Side chains at the interface of a minibinder and uroporphyrin-III methyltransferase

On the surface of bacterial uroporphyrin-III methyltransferase, a loop and its neighboring helices form a patch where arginines and lysines lie alongside leucine and tryptophan. A helical minibinder of 72 residues covers this patch, and here we compare a series of its variants. All structures and changes in binding come from computation, not from measurement.

The target's sequence is: MAEPSVHFSIKRIYEPRAPGDGTRVLIDRLWPRGMTKAEARIDQWLKAVAPSPALRKWFGHDPANWAEFVQRYRAELAANAEVVDQLRAMDGKVTLLYAAHDQQHNHALVLLDFLQSPRKA

The starting binder's sequence is: SLQEEAMKKLDKEYDRIAKIFKENPGLTEKEIYDYHDMFFELLDELEEFLSSEVQDYYIEKMSNLYGKYLNQ

Backbone model:
Amino acid sequence: MAEPSVHFSIKRIYEPRAPGDGTRVLIDRLWPRGMTKAEARIDQWLKAVAPSPALRKWFGHDPANWAEFVQRYRAELAANAEVVDQLRAMDGKVTLLYAAHDQQHNHALVLLDFLQSPRKA
Amino acid sequence: SLQEEAMKKLDKEYDRIAKIFKENPGLTEKEIYDYHDMFFELLDELEEFLSSEVQDYYIEKMSNLYGKYLNQ
């Protein structure tokens, strides 16, 4: 079988939309603050791929918790094959959109790395 | 219907938050964000009972409320 034809990138949803974004998929559980649907211009809101509410609240965007967050979120993704496979089945450029301010410690980085890794637990 | 019941809960929570925003001009940005997030947590809990059109209605409604009290 051919290799997947999907290419993922990440982008903060508050950055301007560009034609090169391809399919725009919001990966947050909660709707981004201060955005209308018209402003967001997402193609899909894939809430199920986001960290669980408990994990999100525990992490609290605290960099001190980052290493443990990475491990726990990867475990959630491994247990959530259906939604991960939905992303991997997409075609062409897919931009994963997130709202978090910290561009170095956010779940989109973890998801991107997970999607680019082999599908083994 | 289950959708009508879910909408009543969302309307009640929206009205509660809107009243808090109106009556408490000293709320910090963080406090306003916390109320915004509380509403969307409720919407998420009730998602299975709502059509996409009803979900879009509440997204717009709450987003407009948020913008009113942070951008004025």
């Amino acid at each position: 079988m051919a290799e997947p034809s999907v290419h993922f990138s990440i982008k903060r949803i508050y950055e301007p939309r560009a034609p090169g974004d391809g399919t725009r998929v919001l990966i947050d559980r909660l709707w981004p603050r201060g955005m209308t649907k018209a402003e967001a211009r997402i193609d899909q809101w894939l809430k199920a791929v986001a960290p669980s509410p408990a994990l999100r609240k525990w992490f609290g965007h605290d960099p001190a918790n980052w290493a443990e967050f990475v491990q726990r979120y990867r475990a959630e993704l491994a247990a959530n094959a259906e939604v991960v496979d939905q992303l991997r089945a997409m075609d062409g450029k897919v931009t994963l959109l997130y709202a978090a301010h910290d561009q170095q410690h956010n779940h989109a980085l973890v998801l991107l790395d997970f999607l680019q890794s082999p599908r083994k637990a | 219907s289950l959708q009508e019941e879910a909408m009543k809960k969302l309307d009640k929570e929206y009205d509660r938050i809107a009243k808090i925003f109106k009556e408490n001009p000293g709320l910090t940005e963080k406090e306003i964000y916390d109320y915004h997030d509380m509403f969307f947590e409720l919407l998420d809990e009730l998602e299975e009972f709502l059509s996409s059109e009803v979900q879009d209605y509440y997204i717009e409604k709450m987003s407009n409320l948020y913008g009113k009290y942070l951008n004025q």

The binder meets the target with its second and third helices. Each step makes one substitution in the best design so far, and the substitution is carried forward only if it improves predicted binding.

Which is predicted to bind more strongly, the Asp56Thr variant or the starting design? Neither, as they look equivalent. Asp56, on the binder's third helix, forms a salt bridge with the target's Lys37. Threonine gives up the charge but still rests against that lysine and hydrogen bonds to it, which seems a fair exchange. Asp56 stays.

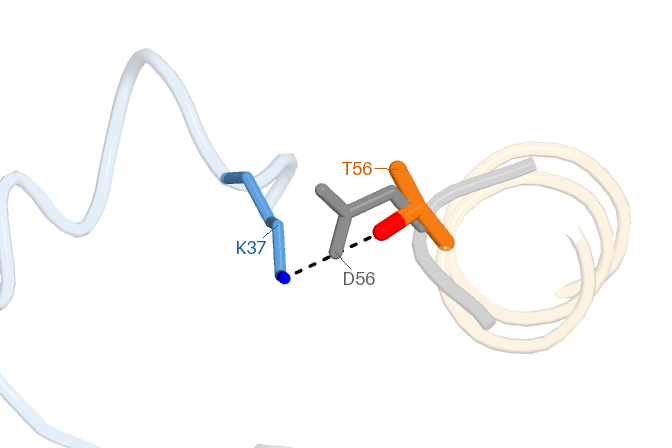
Asp56Thr beside the target's Lys37, with the old side chain in gray, the new one in orange and the target in blue. Here and below, any dashes link polar atoms that lie close in one sampled model; a bond that most other predictions lack is treated as absent in the text.

Is Glu60Gln better described as a stronger binder than the start, or a weaker one? Neither, since its predicted binding is equivalent. Glu60 on the binder's third helix lies against the target's Thr36, whereas glutamine only grazes Thr36 and Lys37. The glutamate's charge and contact apparently add little here, and the starting design stands.

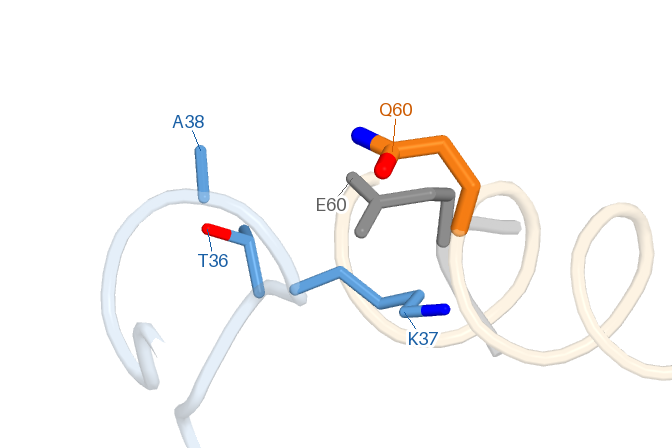
Glu60Gln with the target's Thr36, Lys37 and Ala38.

Would a colleague be right to expect poorer binding from Asp44Tyr? Yes, it is predicted to bind more poorly. Asp44, on the binder's second helix, sits against the target's Arg29 and Lys47 and forms salt bridges with them. The variant cannot be placed reliably on the target, so its contacts are unknown, but losing the negative charge is a likely cause.

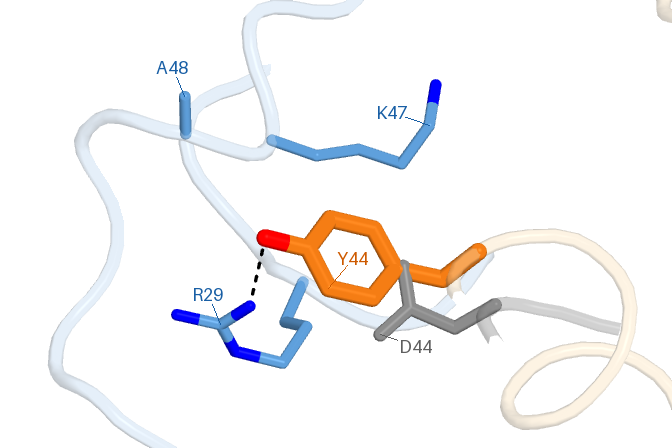
Asp44Tyr with the target's Arg29, Lys47 and Ala48.

Does Glu47Tyr gain or lose affinity? The prediction shows neither gain nor loss. Glu47, about a turn further along the binder's second helix, pairs with the target's Lys47. Tyrosine keeps touching the lysine without the salt bridge, so either that charge pair is dispensable or the ring makes up for it.

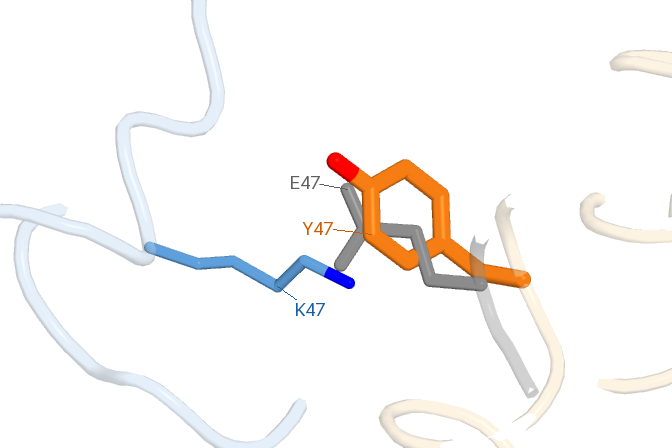
Glu47Tyr beside the target's Lys47.

How does Asp44Trp fare against the start, still the best design so far? It fares far worse in predicted binding. Tryptophan cannot reproduce the aspartate's salt bridges to the target's Arg29 and Lys47, and its large ring may be hard to accommodate. This is an inference from chemistry, because the variant's modelled placement is too uncertain to read contacts from.

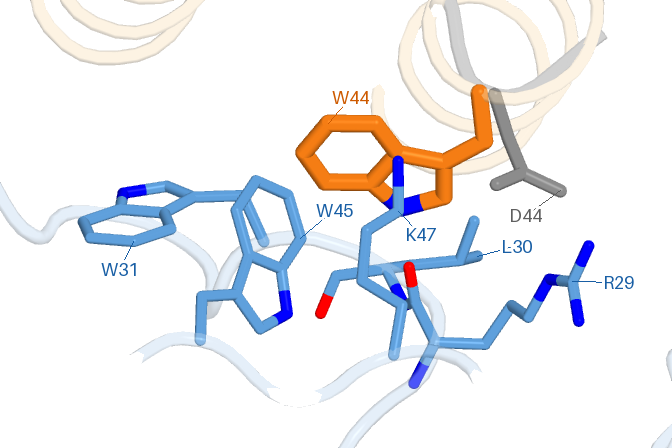
Asp44Trp, laid onto the earlier design's pose, with the target's Arg29, Leu30, Trp31, Trp45 and Lys47.

Where should Glu60Asp rank against the start? Above it in predicted binding. Aspartate has the same charge as glutamate on a side chain one carbon shorter. It keeps the contact with the target's Thr36 and adds a hydrogen bond to the backbone of Lys37, which suggests that the shorter reach puts the carboxylate where it can accept that bond. Asp60 is carried forward.

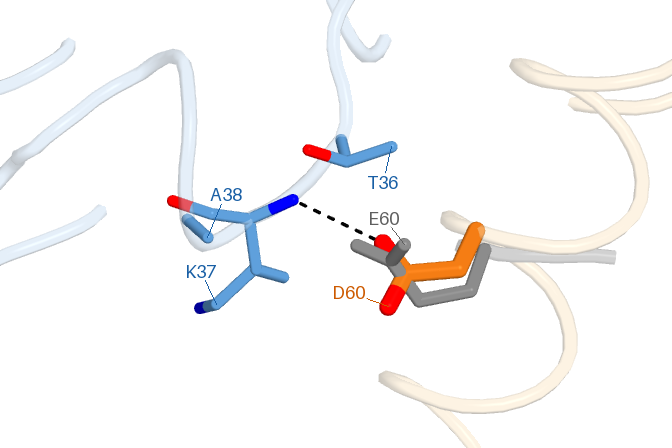
Glu60Asp with the target's Thr36, Lys37 and Ala38.

Which binds more strongly, the new best design so far or its Ser63Leu variant? The design that keeps serine is predicted to be stronger. Ser63, on the binder's third helix, hydrogen bonds to the backbone of Met35 in the target's loop. Leucine has no hydroxyl for that bond and leans on the target's Trp31 and Lys37 instead.

Other contacts shift too. The binder's Asp56 loses its hold on the target's Lys37, and the binder's His36 moves from the target's Arg33 to Trp31, while the binder's Asp34 gains a salt bridge to that arginine and Asp37 settles against it. The bulkier side chain may be nudging the binder into a less favorable fit.

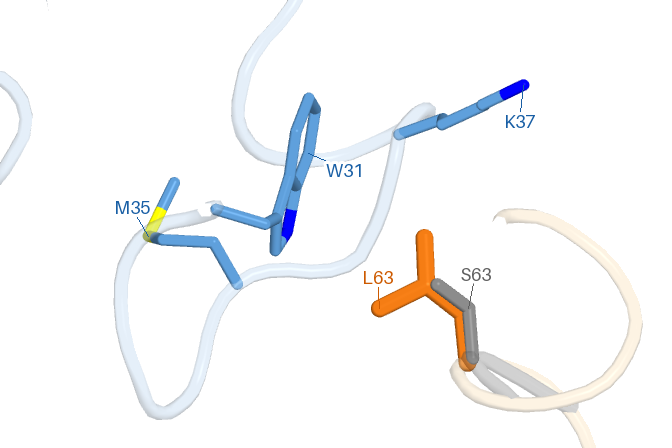
Ser63Leu, with the old binder laid onto the new pose, near the target's Trp31, Met35 and Lys37.

Does Glu41Ile make a stronger binder or a weaker one? A weaker one, according to the prediction. Glu41 on the binder's second helix touches the target's Leu30 and forms salt bridges with Arg56 and Lys57. Isoleucine preserves only the leucine contact, and a hydrophobic side chain seems unable to repay the lost charge pairing.

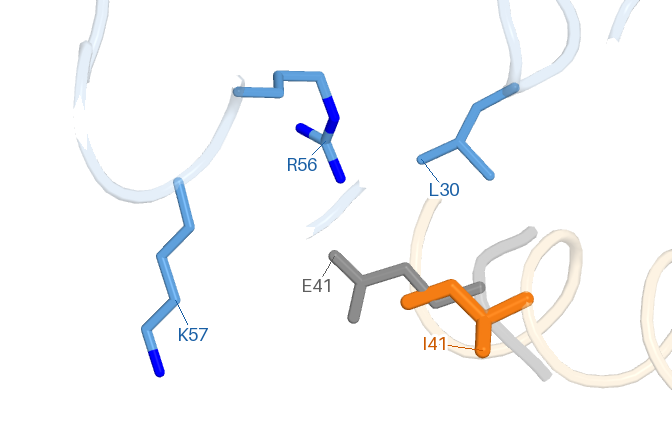
Glu41Ile with the target's Leu30, Arg56 and Lys57.

Is it true that Glu47Ser binds more poorly than the best design so far? No, computed binding is comparable. The salt bridge to the target's Lys47 becomes a hydrogen bond from the serine. With both a small serine and a large tyrosine tolerated, this binder position looks undemanding. Glu47 remains.

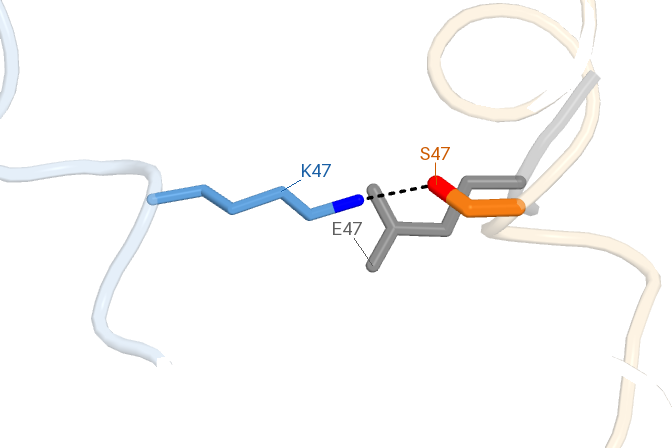
Glu47Ser beside the target's Lys47.

Is affinity lost or gained with Asp60Ser? Predicted affinity is lost. Serine merely brushes the target's Lys37, giving up the aspartate's hydrogen bond to that residue's backbone and its contact with Thr36. Being small and polar does not appear to be enough at this position.

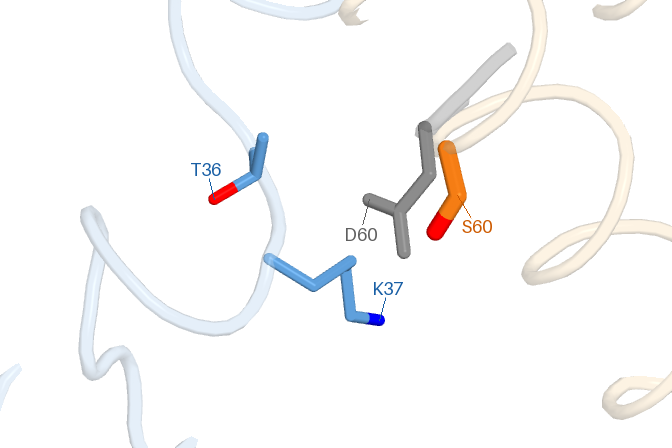
Asp60Ser with the target's Thr36 and Lys37.

How does His36Glu fare? It is predicted to fare worse. His36, on the binder's second helix, lies against the target's Arg33. Glutamate keeps that contact and adds a hydrogen bond to the backbone of the target's Gly34, though it forms no salt bridge with the arginine. These contacts do not explain the decline.

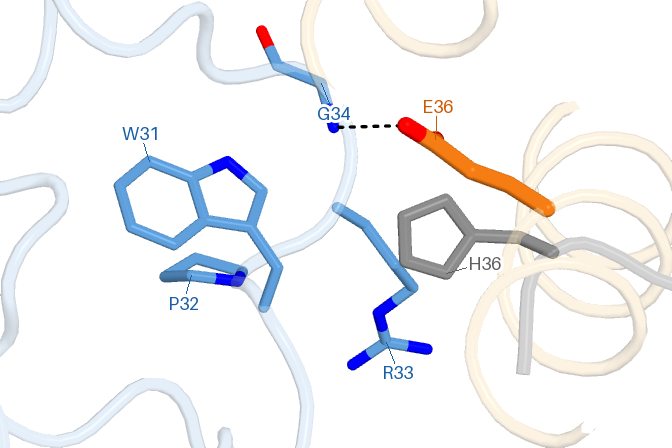
His36Glu with the target's Trp31, Pro32, Arg33 and Gly34.

How should Asp60Trp be ranked against the best design so far? Below it in modelled binding. For all its size, tryptophan finds no lasting contact with the target, and the aspartate's interactions with the target's Thr36 and the Lys37 backbone disappear. Of the residues tried here, only aspartate makes that backbone hydrogen bond, which plausibly accounts for its advantage.

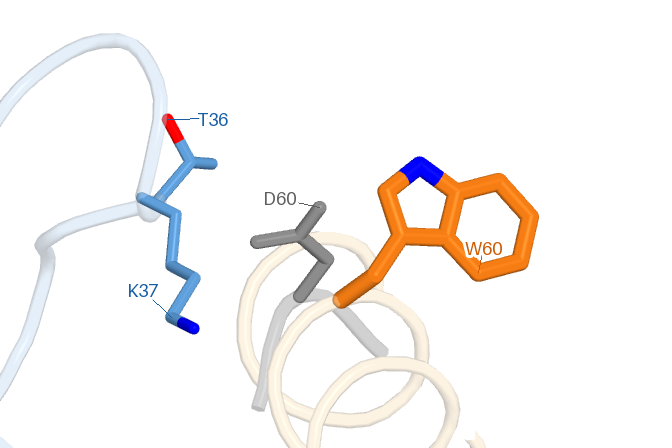
Asp60Trp with the target's Thr36 and Lys37.

With Asp60 now in place, which binds more strongly, the Asp44Tyr variant or the best design so far? The best design so far, by a large predicted margin. Tyrosine lies against the target's Arg29 and Lys47 but cannot form the aspartate's salt bridges, and the binder's Glu41 also loses its bridge to the target's Lys57. Touching these basic residues seems a poor replacement for matching their charge.

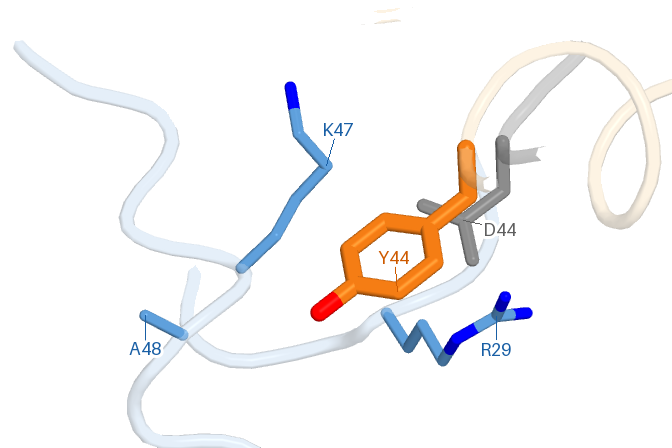
Asp44Tyr with the target's Arg29, Lys47 and Ala48.

Which describes Gly67Lys better, a stronger binder or a weaker one? It is predicted to be stronger. Gly67, on the binder's third helix, has no side chain and makes no consistent contact. Lysine reaches the target's Gly34 and forms a salt bridge with Glu39, an acidic residue in this mostly basic patch. It also favors a helix more than glycine does, which may contribute. Lys67 is carried forward with Asp60.

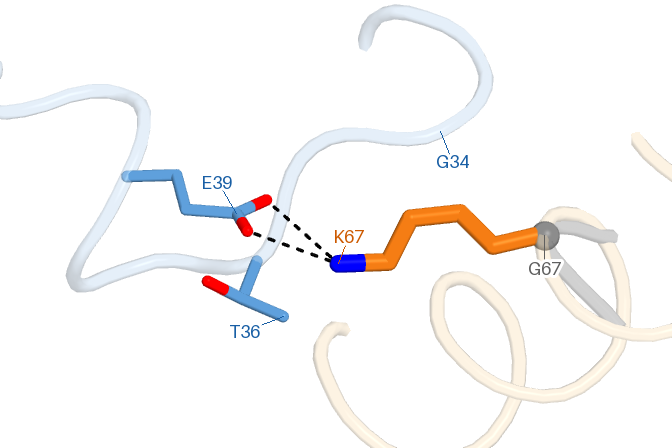
Gly67Lys with the target's Gly34, Thr36 and Glu39.

If a colleague thinks Tyr33Asp weakens binding, does the prediction agree? No, the variant is predicted to bind more strongly. Tyr33, on the binder's second helix, rests against the target's Arg33. Aspartate keeps the contact and adds a salt bridge, joining the binder's Asp37 at the same arginine. Charge pairing appears to be worth more here than an aromatic ring, and Asp33 joins the best design so far.

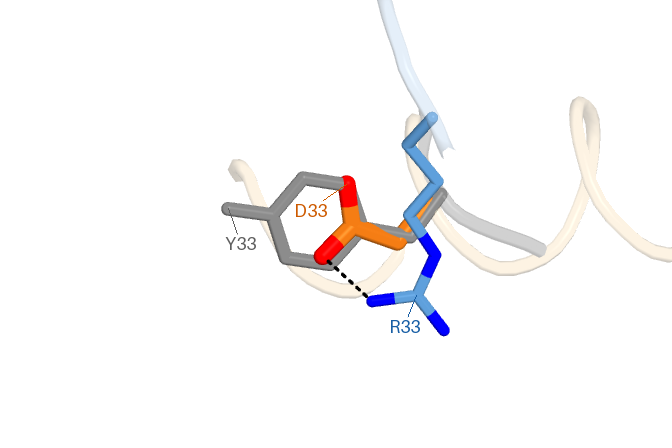
Tyr33Asp beside the target's Arg33.

In this updated design, does Glu47Ser gain or lose affinity? Neither, by the computed comparison. Serine again replaces the salt bridge to the target's Lys47 with a hydrogen bond. The binder's Phe40 also loses touch with the target's Leu30, at no evident net cost. The glutamate is retained.

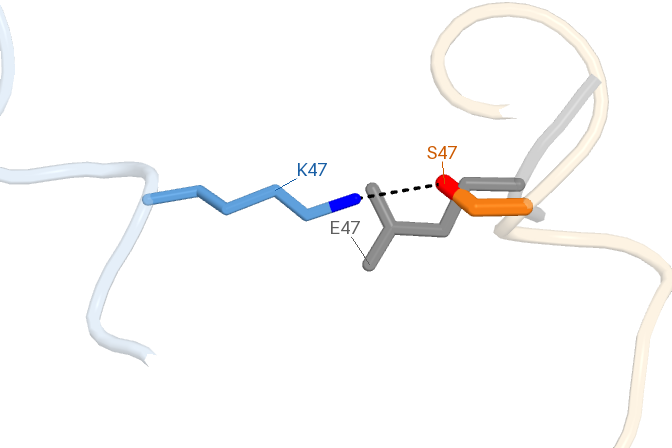
Glu47Ser beside the target's Lys47.

How does Asp56Glu fare compared with the best design so far? About equally in predicted binding. The longer acid still touches the target's Lys37 but no longer forms a salt bridge with it. The binder's Phe40 and Ile59 also lose their contacts with the target's Leu30 and Lys37, respectively. As with threonine, the salt bridge at this position looks optional, and Asp56 stays.

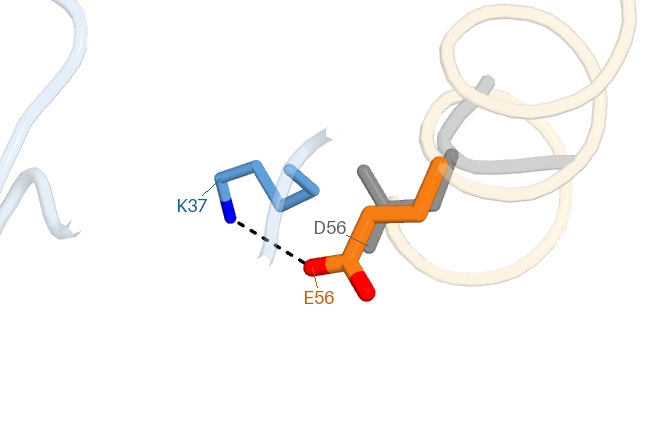
Asp56Glu beside the target's Lys37.

Where does His36Phe rank? Level with the best design so far in predicted binding. Histidine touches the target's Arg33, while phenylalanine spreads across Trp31, Pro32 and Arg33. Elsewhere, the binder's Ser63 gains contact with the target's Gly34 and Met35, but Phe40 parts from the target's Leu30 and Ile59 from the target's Lys37. Gains and losses may cancel, and His36 is kept.

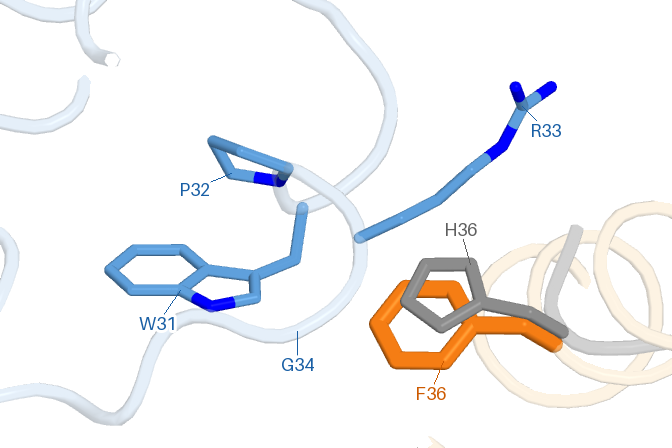
His36Phe with the target's Trp31, Pro32, Arg33 and Gly34.

Which binds the target more strongly, His36Tyr or the best design so far? The design with histidine is predicted to be far stronger. Tyrosine keeps the contact with the target's Arg33, touches Pro32 and hydrogen bonds to the proline's backbone. The binder's Ser63 again gains contact with the target's Gly34 and Met35, and Phe40 again loses the target's Leu30.

Those shifts also occur with phenylalanine, so the contacts do not explain so large a drop. Tyrosine and glutamate both hydrogen bond to the target's loop backbone from this position and both do worse, a reminder that an added hydrogen bond need not be a net gain.

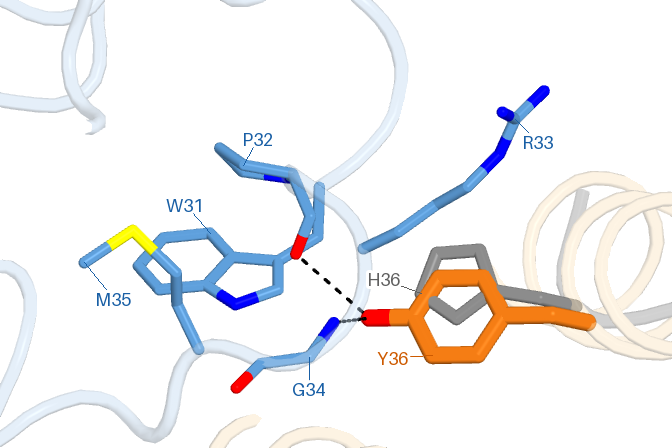
His36Tyr with the target's Trp31, Pro32, Arg33, Gly34 and Met35.

The best design overall carries Tyr33Asp, Glu60Asp and Gly67Lys. It is predicted to bind far better than the start, and its interface is modelled with confidence.

Its sequence is: SLQEEAMKKLDKEYDRIAKIFKENPGLTEKEIDDYHDMFFELLDELEEFLSSEVQDYYIDKMSNLYKKYLNQ

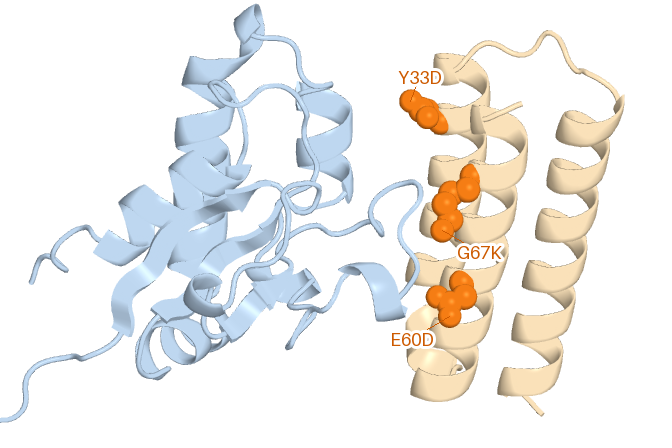
The final complex, with the target in pale blue, the binder in pale orange and the side chains changed by Tyr33Asp, Glu60Asp and Gly67Lys as orange spheres.

Against this target, the predictions favor a binder whose second helix presents acids to the basic surface. The binder's Asp33 and Asp37 pair with the target's Arg33, Glu41 with the target's Arg56 and Lys57, and Asp44 with the target's Arg29 and Lys47. Alongside them, the binder's Phe40 covers the target's Leu30 and Trp31, Ile59 meets the target's Trp31, Lys37 and Trp45, and Tyr66 lies on the target's Arg33 and Gly34. Binder positions 37, 40, 59 and 66 are never varied, so their roles rest on the modelled structure alone.

On the binder's third helix, the predictions favor short side chains that hydrogen bond to the target's backbone, namely aspartate at 60 and serine at 63, along with a lysine at 67 that reaches the target's Glu39. Binder positions 47 and 56 tolerate the alternatives tried, and position 36 accepts histidine or phenylalanine. The predictions argue against large aromatics at 44, isoleucine at 41, leucine at 63, serine or tryptophan in place of the aspartate at 60, and glutamate or especially tyrosine at 36.